# Substitutions in a nanobody against heat shock protein 70

The target was heat shock protein 70 from Mesangiospermae, possibly a single domain of it: MVAVTPLSLGYENMNGDMSAMIPKNTTIPTKIEREVTTFQDNQTSVGIYVLEGERTRAKDDNFLGEFTLDGFPPDLRGVPVINIHFDIDANGILNASAEDKTTGQKKKITITRGTLLKEEIEKMLLEAKKYKSEDEEHKKKVKAKNALEN

The starting nanobody, numbered sequentially along its chain, was: QVQLQESGGGLVQTGGSLRLSCKASGRTSDIRLMAWSRQAPGKQREFVASITWRIGTAYYSGSVKGRFTVSRDNAKETVYLQMNDLKPEDSAVYYCAAKVGGIWDPYGLDYDYWGRGTQVTVSS

Modelled complex:
Amino acid sequence: MVAVTPLSLGYENMNGDMSAMIPKNTTIPTKIEREVTTFQDNQTSVGIYVLEGERTRAKDDNFLGEFTLDGFPPDLRGVPVINIHFDIDANGILNASAEDKTTGQKKKITITRGTLLKEEIEKMLLEAKKYKSEDEEHKKKVKAKNALEN
Amino acid sequence: QVQLQESGGGLVQTGGSLRLSCKASGRTSDIRLMAWSRQAPGKQREFVASITWRIGTAYYSGSVKGRFTVSRDNAKETVYLQMNDLKPEDSAVYYCAAKVGGIWDPYGLDYDYWGRGTQVTVSS
């Protein structure tokens, strides 16, 4: 028997968009990690908003929880290495966490059940299909903006 | 479009208390974090306290921890700062701030919207 995630799971990125860590229909158990960094000099903490859904804008996706990693030493922005981990076990329990690679400081949130009913999952999938063109145009606009700022 | 309106500042004696309010209006559903900062004359703006919008987790600077309490009332879209055991060094203009979307720093000063500020003066 193969169990899968019905919707993508991820976090809200700097652009206010969903950054998917675990795509929909991924076989569980699974774990994914990604490196992120600070956005201000001397930053010693970071708050993370955990989401599920298929829409590009985080505000259009379902909120699952939030957590904060703190206590990492001040440095120039972009220098700290922070690993974000999404781990789903065989029972479908999501552990989302962040770890500072320098100090080993770690914070996590455990999400034991999806918050959406079957009808709400189906609505999310239908809305993602309905707004696919608009969401893809937003992704292209954000990519072009990021390239110009470099 | 988020507007922030502070109230509750004033003059108080050392050891006294004040309660500041910050009413948010506009697109408040996008708010992730609300915060209080302060700025005394000739000093840089500094973090005081913050609270996450959906869960209500509170964060404090070391200088106010144990004396100040940040709280929120979702129905009124209002954040409060209860300031107890006030000291002359707490005198400053207090600013309410909001972060909408993205990744945030609950101890930082990176906010998208700011209020006009309210004066708190603590006399000896």

All structures and binding outcomes below were computed, not measured in an assay.

## 1. Asp30Tyr/Gly101Val/Trp104Phe

With Asp30Tyr/Gly101Val/Trp104Phe, the nanobody was predicted to bind far more loosely than its parent, the starting design. In the parent, binder Trp104 in CDR3 formed a backbone hydrogen bond with target Gly47 and lay against the strand from Gly47 to Tyr49. Binder Asp30 and Gly101 only grazed target Lys59 and Glu12, respectively. The variant could not be placed reliably. A smaller ring at 104 may have weakened the packing, but no substitution was isolated.

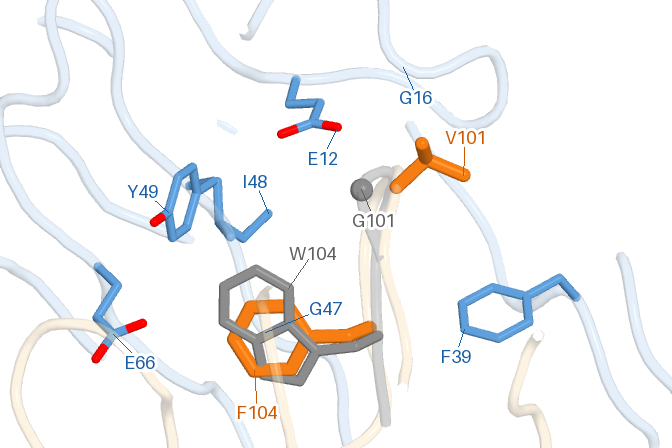
Trp104Phe and Gly101Val, with old side chains in gray and new ones in orange, near target residues in blue, including Glu12, Gly47 and Tyr49. Each close-up shows one of several predicted models, with close polar atoms joined by dashes; only those that persist from model to model count as bonds in the text.

## 2. Tyr59Glu

The Tyr59Glu design was a much weaker predicted binder than the parent. Binder Tyr59 in CDR2 had rested against target Thr68 and hydrogen-bonded to it. No dependable complex emerged with glutamate, which removed the ring and may have brought an unfavorable charge toward target Glu66 and Asp70.

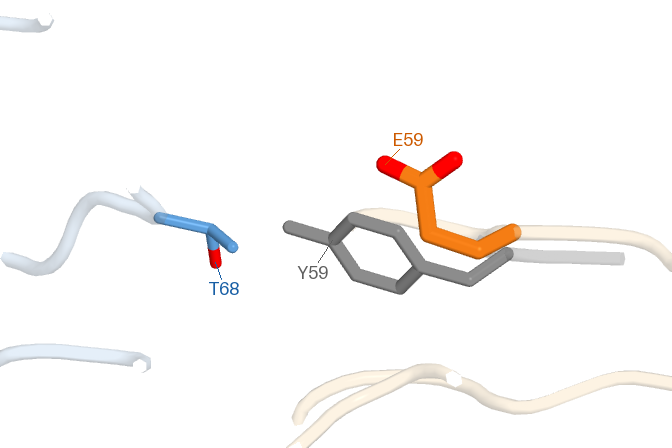
Tyr59Glu beside target Thr68.

## 3. Thr52Arg

Modelled binding strength for Thr52Arg was far lower than for the parent. Binder Thr52 in CDR2 had both touched and hydrogen-bonded to target Glu66. Although arginine could in principle pair with that carboxylate, the variant had no well-defined binding mode, suggesting that a short side chain suited this site better than a long, oppositely charged one.

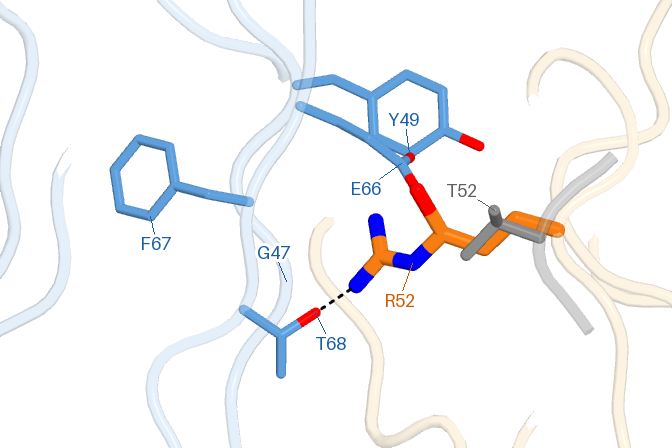
Thr52Arg near target Tyr49, Glu66 and Thr68.

## 4. Gly102Ser

With Gly102Ser, predicted binding suffered severely. The backbone of binder Gly102 in CDR3 had hydrogen-bonded to target Glu12, whereas the variant's position on the target was uncertain. Glycine takes little room and permits unusual backbone angles, and the loop may have needed either property.

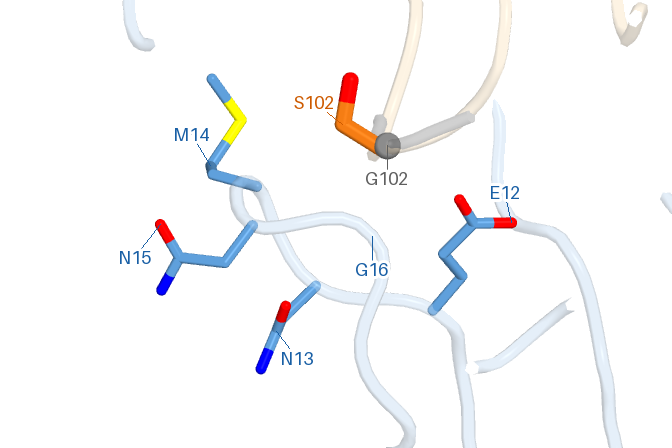
Gly102Ser beside target residues Glu12 to Gly16.

## 5. Asp30Asn/Gly102Ala/Asp105Gly

Asp30Asn/Gly102Ala/Asp105Gly gave a binder expected to be much looser than the parent. It altered the marginal binder Asp30, again put a side chain on Gly102, and removed that of Asp105, a residue that had contacted target Gln43 and hydrogen-bonded to target Ser45. No reliable complex was obtained. The result was consistent with a need for glycine at 102, although the other substitutions could have contributed.

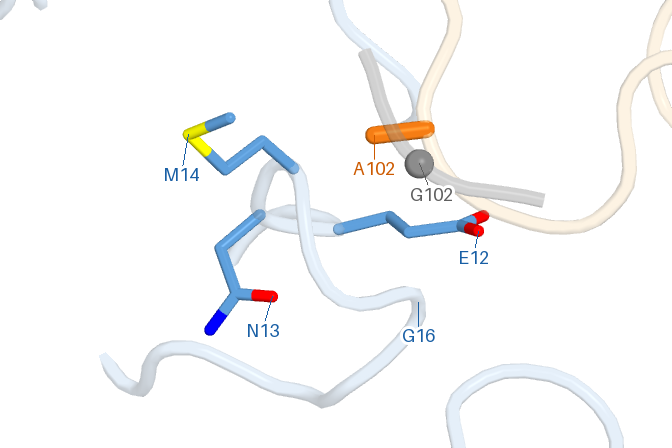
Gly102Ala near target Glu12, Asn13, Met14 and Gly16.

## 6. Arg54Ile/Gly101Phe

For Arg54Ile/Gly101Phe, predicted affinity was higher, and this design became the parent. In CDR2, binder Ile54 kept the arginine's contacts with target Tyr49 and Phe63, offering those rings a nonpolar partner. Where binder Gly101 had scarcely reached target Glu12, phenylalanine lay against target Asn15 and Gly16.

Elsewhere, binder Thr57 gained a hydrogen bond to target Glu66, binder Gly102 paired with the backbone of target Asn13, and binder Ile103 reached target Tyr11. Binder Arg27 also no longer sat near the like-charged target Lys59. Better packing plausibly helped, but neither substitution could be credited alone.

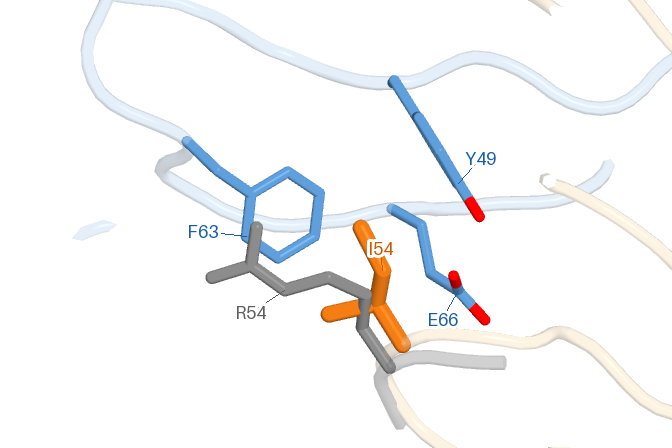
Arg54Ile near target Tyr49, Phe63 and Glu66.

## 7. Ile103Phe

With Ile103Phe, the nanobody was predicted to bind more tightly, and the substitution was carried forward. Binder Ile103 in CDR3 had contacted target Tyr11, Asn13, Met14 and Phe39. Phenylalanine gave up Asn13 but extended to target Val36, Val46, Ile48 and Ile84, and its backbone hydrogen-bonded to that of target Gly47. Binder Phe101 also gained contact with target Met14. The larger ring at 103 appeared to fill a hydrophobic pocket that isoleucine had only partly occupied.

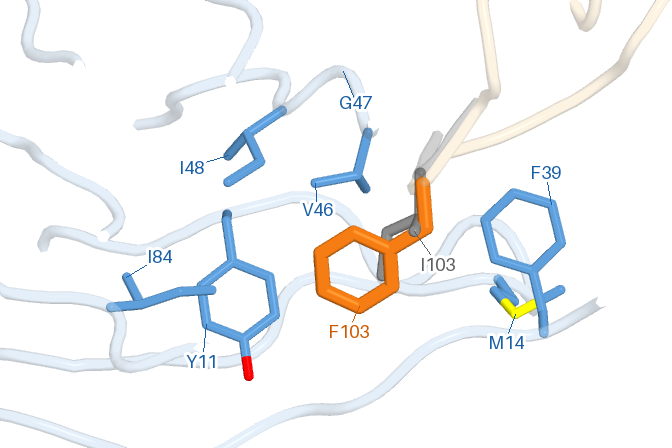
Ile103Phe among target Tyr11, Met14, Phe39, Val46, Ile48 and Ile84.

## 8. Phe103Tyr/Asp105Glu

The Phe103Tyr/Asp105Glu design was a far weaker predicted binder than the parent, and its binding mode was unresolved. Tyrosine would bring a hydroxyl into the largely nonpolar pocket around binder Phe103, while lengthening binder Asp105 could disturb its hydrogen bond to target Ser45. Either change, though chemically conservative, might have caused the loss.

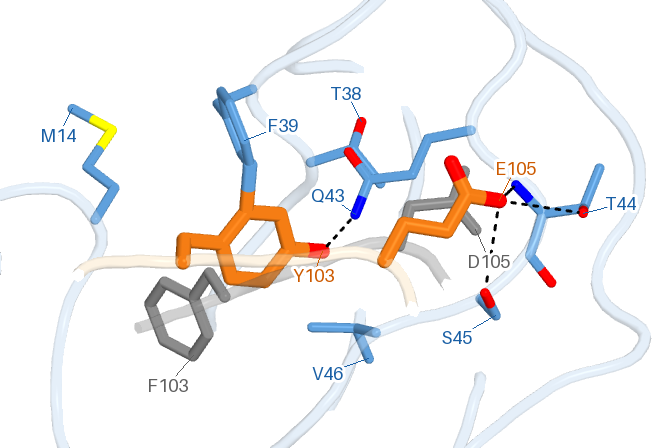
Phe103Tyr and Asp105Glu near target Met14, Phe39, Gln43 and Ser45.

## 9. Ile55Tyr/Thr57Asn

Computed binding strength for Ile55Tyr/Thr57Asn was lower than for the parent. In CDR2, binder Tyr55 retained the isoleucine's contacts with target Phe63 and Glu66 and added target Gly65. Binder Asn57, like the threonine in this parent, only brushed target Glu66. These contacts did not explain the decline.

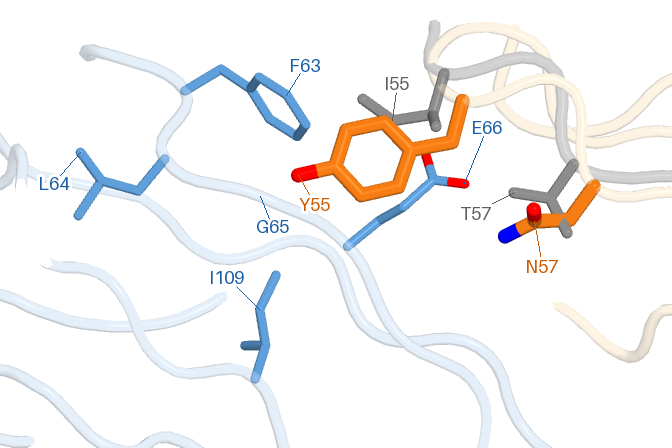
Ile55Tyr and Thr57Asn beside target residues Phe63 to Glu66.

## 10. Thr52Lys/Tyr107Leu/Asp110Asn

With Thr52Lys/Tyr107Leu/Asp110Asn, predicted binding deteriorated sharply, leaving no trustworthy model of the complex. In the parent, binder Thr52 hydrogen-bonded to target Glu66, binder Asp110 contacted target Gln40, and binder Tyr107 lightly touched target Ser45 and Asp70. The result echoed Thr52Arg, again suggesting that a long cationic residue fitted poorly at 52, though the CDR3 substitutions may also have mattered.

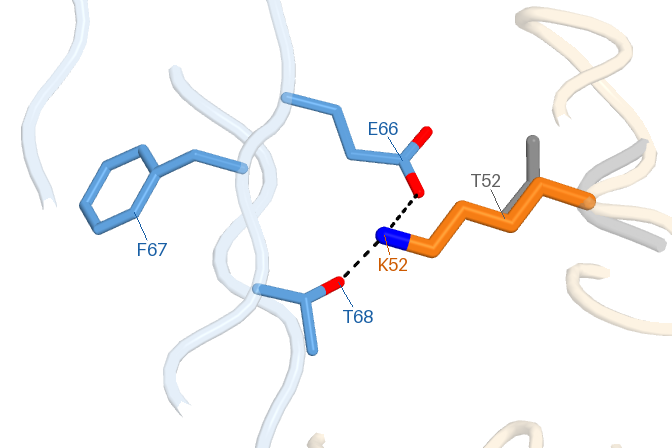
Thr52Lys beside target Glu66, Phe67 and Thr68.

## 11. Arg32Trp/Tyr59Gln/Trp104Tyr

Arg32Trp/Tyr59Gln/Trp104Tyr yielded a binder expected to be far looser than the parent. Binder Arg32 in CDR1 had leaned on target Tyr49 and formed a salt bridge with target Glu12, which tryptophan could not reproduce. Also at stake were the hydrogen bond from binder Tyr59 to target Thr68 and the packing of binder Trp104 against target Gly47, Tyr49 and Glu66. The variant's placement was unreliable, and the effects could not be separated.

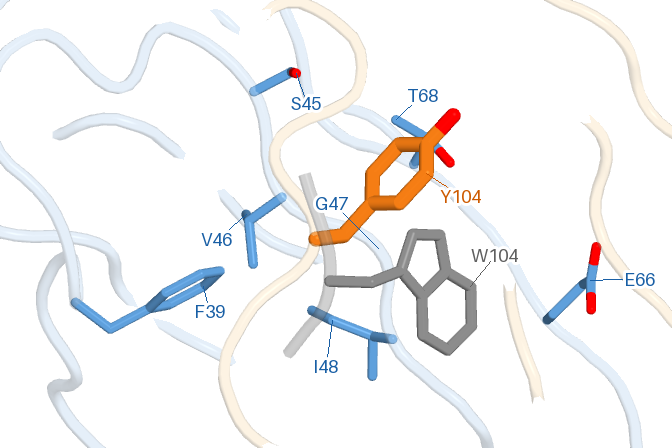
Trp104Tyr, overlaid on the parent's pose, near target Gly47, Ile48, Glu66 and Thr68.

## 12. Pro106Val/Asp110Gln/Asp112Asn

For Pro106Val/Asp110Gln/Asp112Asn, modelled affinity was higher, and all three CDR3 substitutions entered the parent. Binder Pro106 had rested against target Ser45 and Thr68. Valine kept the Thr68 contact and made a backbone hydrogen bond to Ser45, possibly through the amide hydrogen that proline lacks. Binder residue 110 still contacted target Gln40, and residue 112 had no persistent partner before or after.

Binder Trp104 and Tyr107 gained hydrogen bonds to target Thr68 and Asp70, respectively, while binder Tyr59 lost its bond to Thr68 and binder Ile54 left target Tyr49. CDR3 seemed to settle more favorably, although no single substitution could be held responsible.

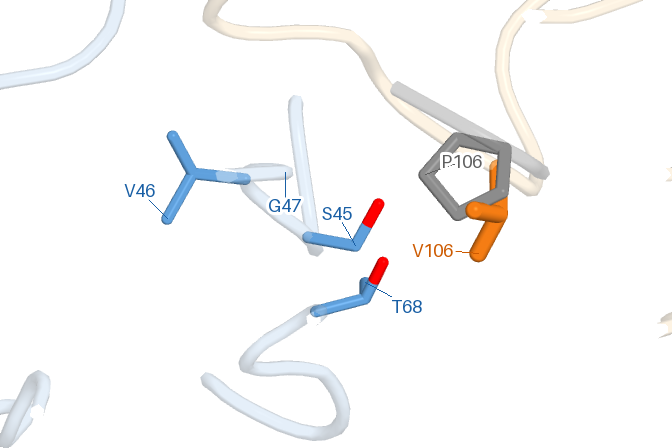
Pro106Val near target Ser45, Val46, Gly47 and Thr68.

## 13. Ile55Ser/Phe101Val/Trp104Phe

With Ile55Ser/Phe101Val/Trp104Phe, the nanobody was predicted to bind more loosely. Binder Ser55 traded packing against target Phe63 and Glu66 for a hydrogen bond to Glu66. Binder Val101 kept target Met14 and Gly16 but lost Glu12 and Asn15. Binder Phe104 preserved the backbone bond to target Gly47, but not the contacts with target Ile48 and Glu66 or the hydrogen bond to Thr68.

The neighbors shifted too: binder Gly102 switched its backbone pairing from target Asn13 to Tyr49, and binder Phe103 lost its bond to target Gly47 and its reach to Ile84. The new contacts apparently did not compensate for shrinking these side chains.

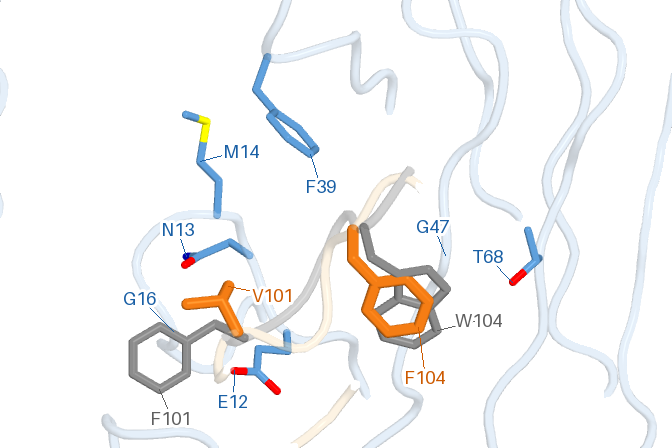
Trp104Phe and Phe101Val near target Glu12, Met14, Gly47 and Thr68.

## 14. Tyr59Pro

The Tyr59Pro design was a weaker predicted binder than the parent. Binder Tyr59 by now only skimmed target Thr68 and Asp70, and proline made no lasting contact, while binder Tyr107 gained contact with target Ser45. Such small changes hardly explained the result; proline may instead have strained the nanobody's own backbone.

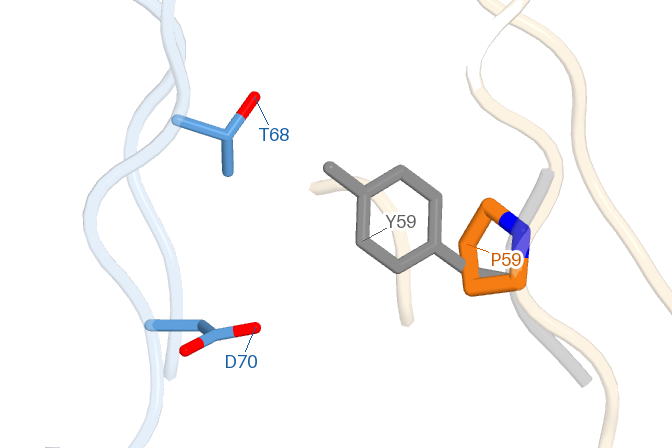
Tyr59Pro near target Thr68 and Asp70.

## 15. Thr52Val/Asp105Glu/Gln110Arg

Modelled binding strength for Thr52Val/Asp105Glu/Gln110Arg was far below the parent's, and no convincing complex emerged. Valine matched binder Thr52 in size but lacked a hydroxyl to offer target Glu66. The other substitutions lengthened the binder residues facing target Ser45 and Gln40. Disrupted hydrogen bonds were a plausible cause, though the individual contributions remained unknown.

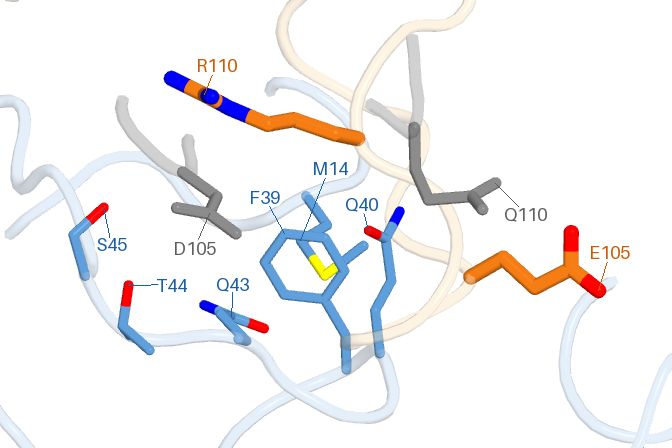
Asp105Glu and Gln110Arg, overlaid on the parent's pose, near target Gln40, Gln43 and Ser45.

## 16. Arg32Ser/Ile54Ala/Phe101Tyr

With Arg32Ser/Ile54Ala/Phe101Tyr, predicted binding suffered greatly. The binder lost the arginine that paired with target Glu12, shortened the side chain touching target Phe63, and acquired a hydroxyl on the ring beside target Met14 to Gly16. The variant could not be positioned with confidence. As in design 11, loss of the salt bridge was a possible but unisolated cause.

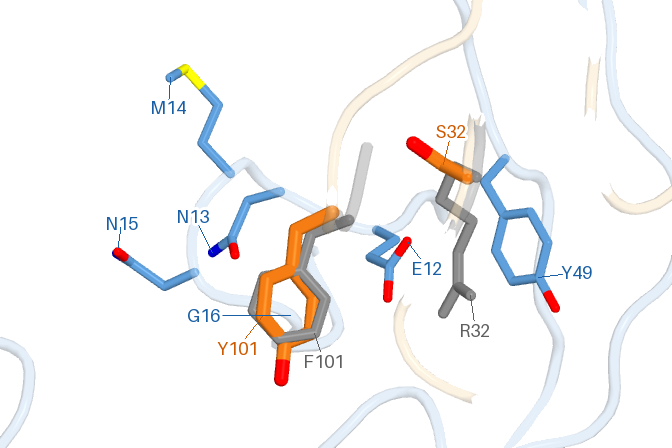
Phe101Tyr and Arg32Ser, overlaid on the parent's pose, near target residues Glu12 to Gly16 and Tyr49.

## 17. Ile54Phe

Ile54Phe gave a binder expected to be on par with the parent, which was retained. Binder Ile54 had contacted target Phe63, whereas phenylalanine contacted target Tyr49. Exchanging one aromatic partner for another apparently brought no net benefit.

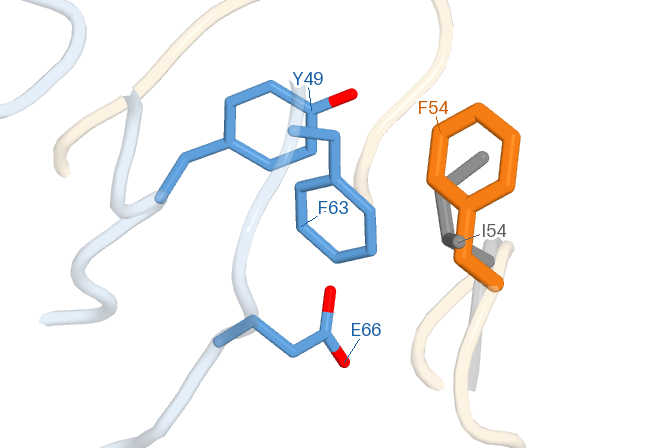
Ile54Phe near target Tyr49, Phe63 and Glu66.

## Final design and target preferences

Design 12 was the best overall, with predicted binding far stronger than that of the starting nanobody. It carried Arg54Ile/Gly101Phe/Ile103Phe/Pro106Val/Asp110Gln/Asp112Asn, and its interface was modelled with confidence.

Its sequence was: QVQLQESGGGLVQTGGSLRLSCKASGRTSDIRLMAWSRQAPGKQREFVASITWIIGTAYYSGSVKGRFTVSRDNAKETVYLQMNDLKPEDSAVYYCAAKVFGFWDVYGLQYNYWGRGTQVTVSS

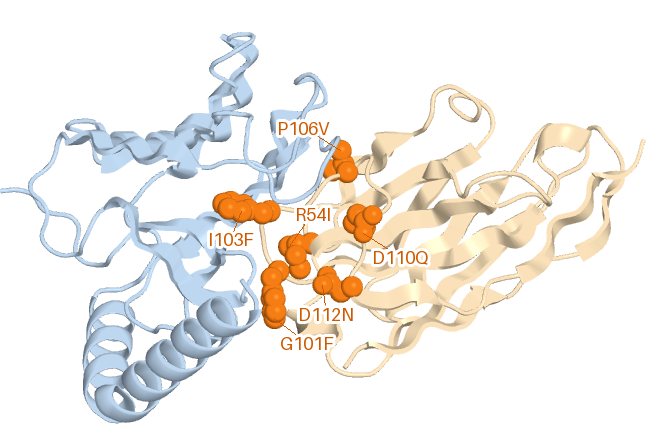
The final complex, with the target in pale blue, the binder in pale orange and side chains that differ from the start as orange spheres.

The predictions favored a CDR3 that hydrogen-bonded through its backbone to target Glu12, Asn13, Ser45 and Gly47 while presenting large aromatic side chains. The clearest evidence supported binder Phe103 in the hydrophobic pocket and glycine at 102. Combined substitutions gave less direct support to binder Phe101 against the target's Met14 and Asn15 loop, Trp104 along the target's Gly47 strand, and Asp105 and Val106 beside target Ser45.

Outside CDR3, the models favored a short hydrogen-bonding side chain at binder position 52 facing target Glu66 and, more tentatively, binder Arg32 opposite target Glu12 and binder Ile55 against target Phe63. Binder position 54 accepted either isoleucine or phenylalanine. The predictions argued against a side chain at binder position 102, long cationic residues at 52, and glutamate or proline at 59. Tyrosine at 103, smaller rings at 104 and glutamate at 105 also looked best avoided, although each was tried only alongside other substitutions.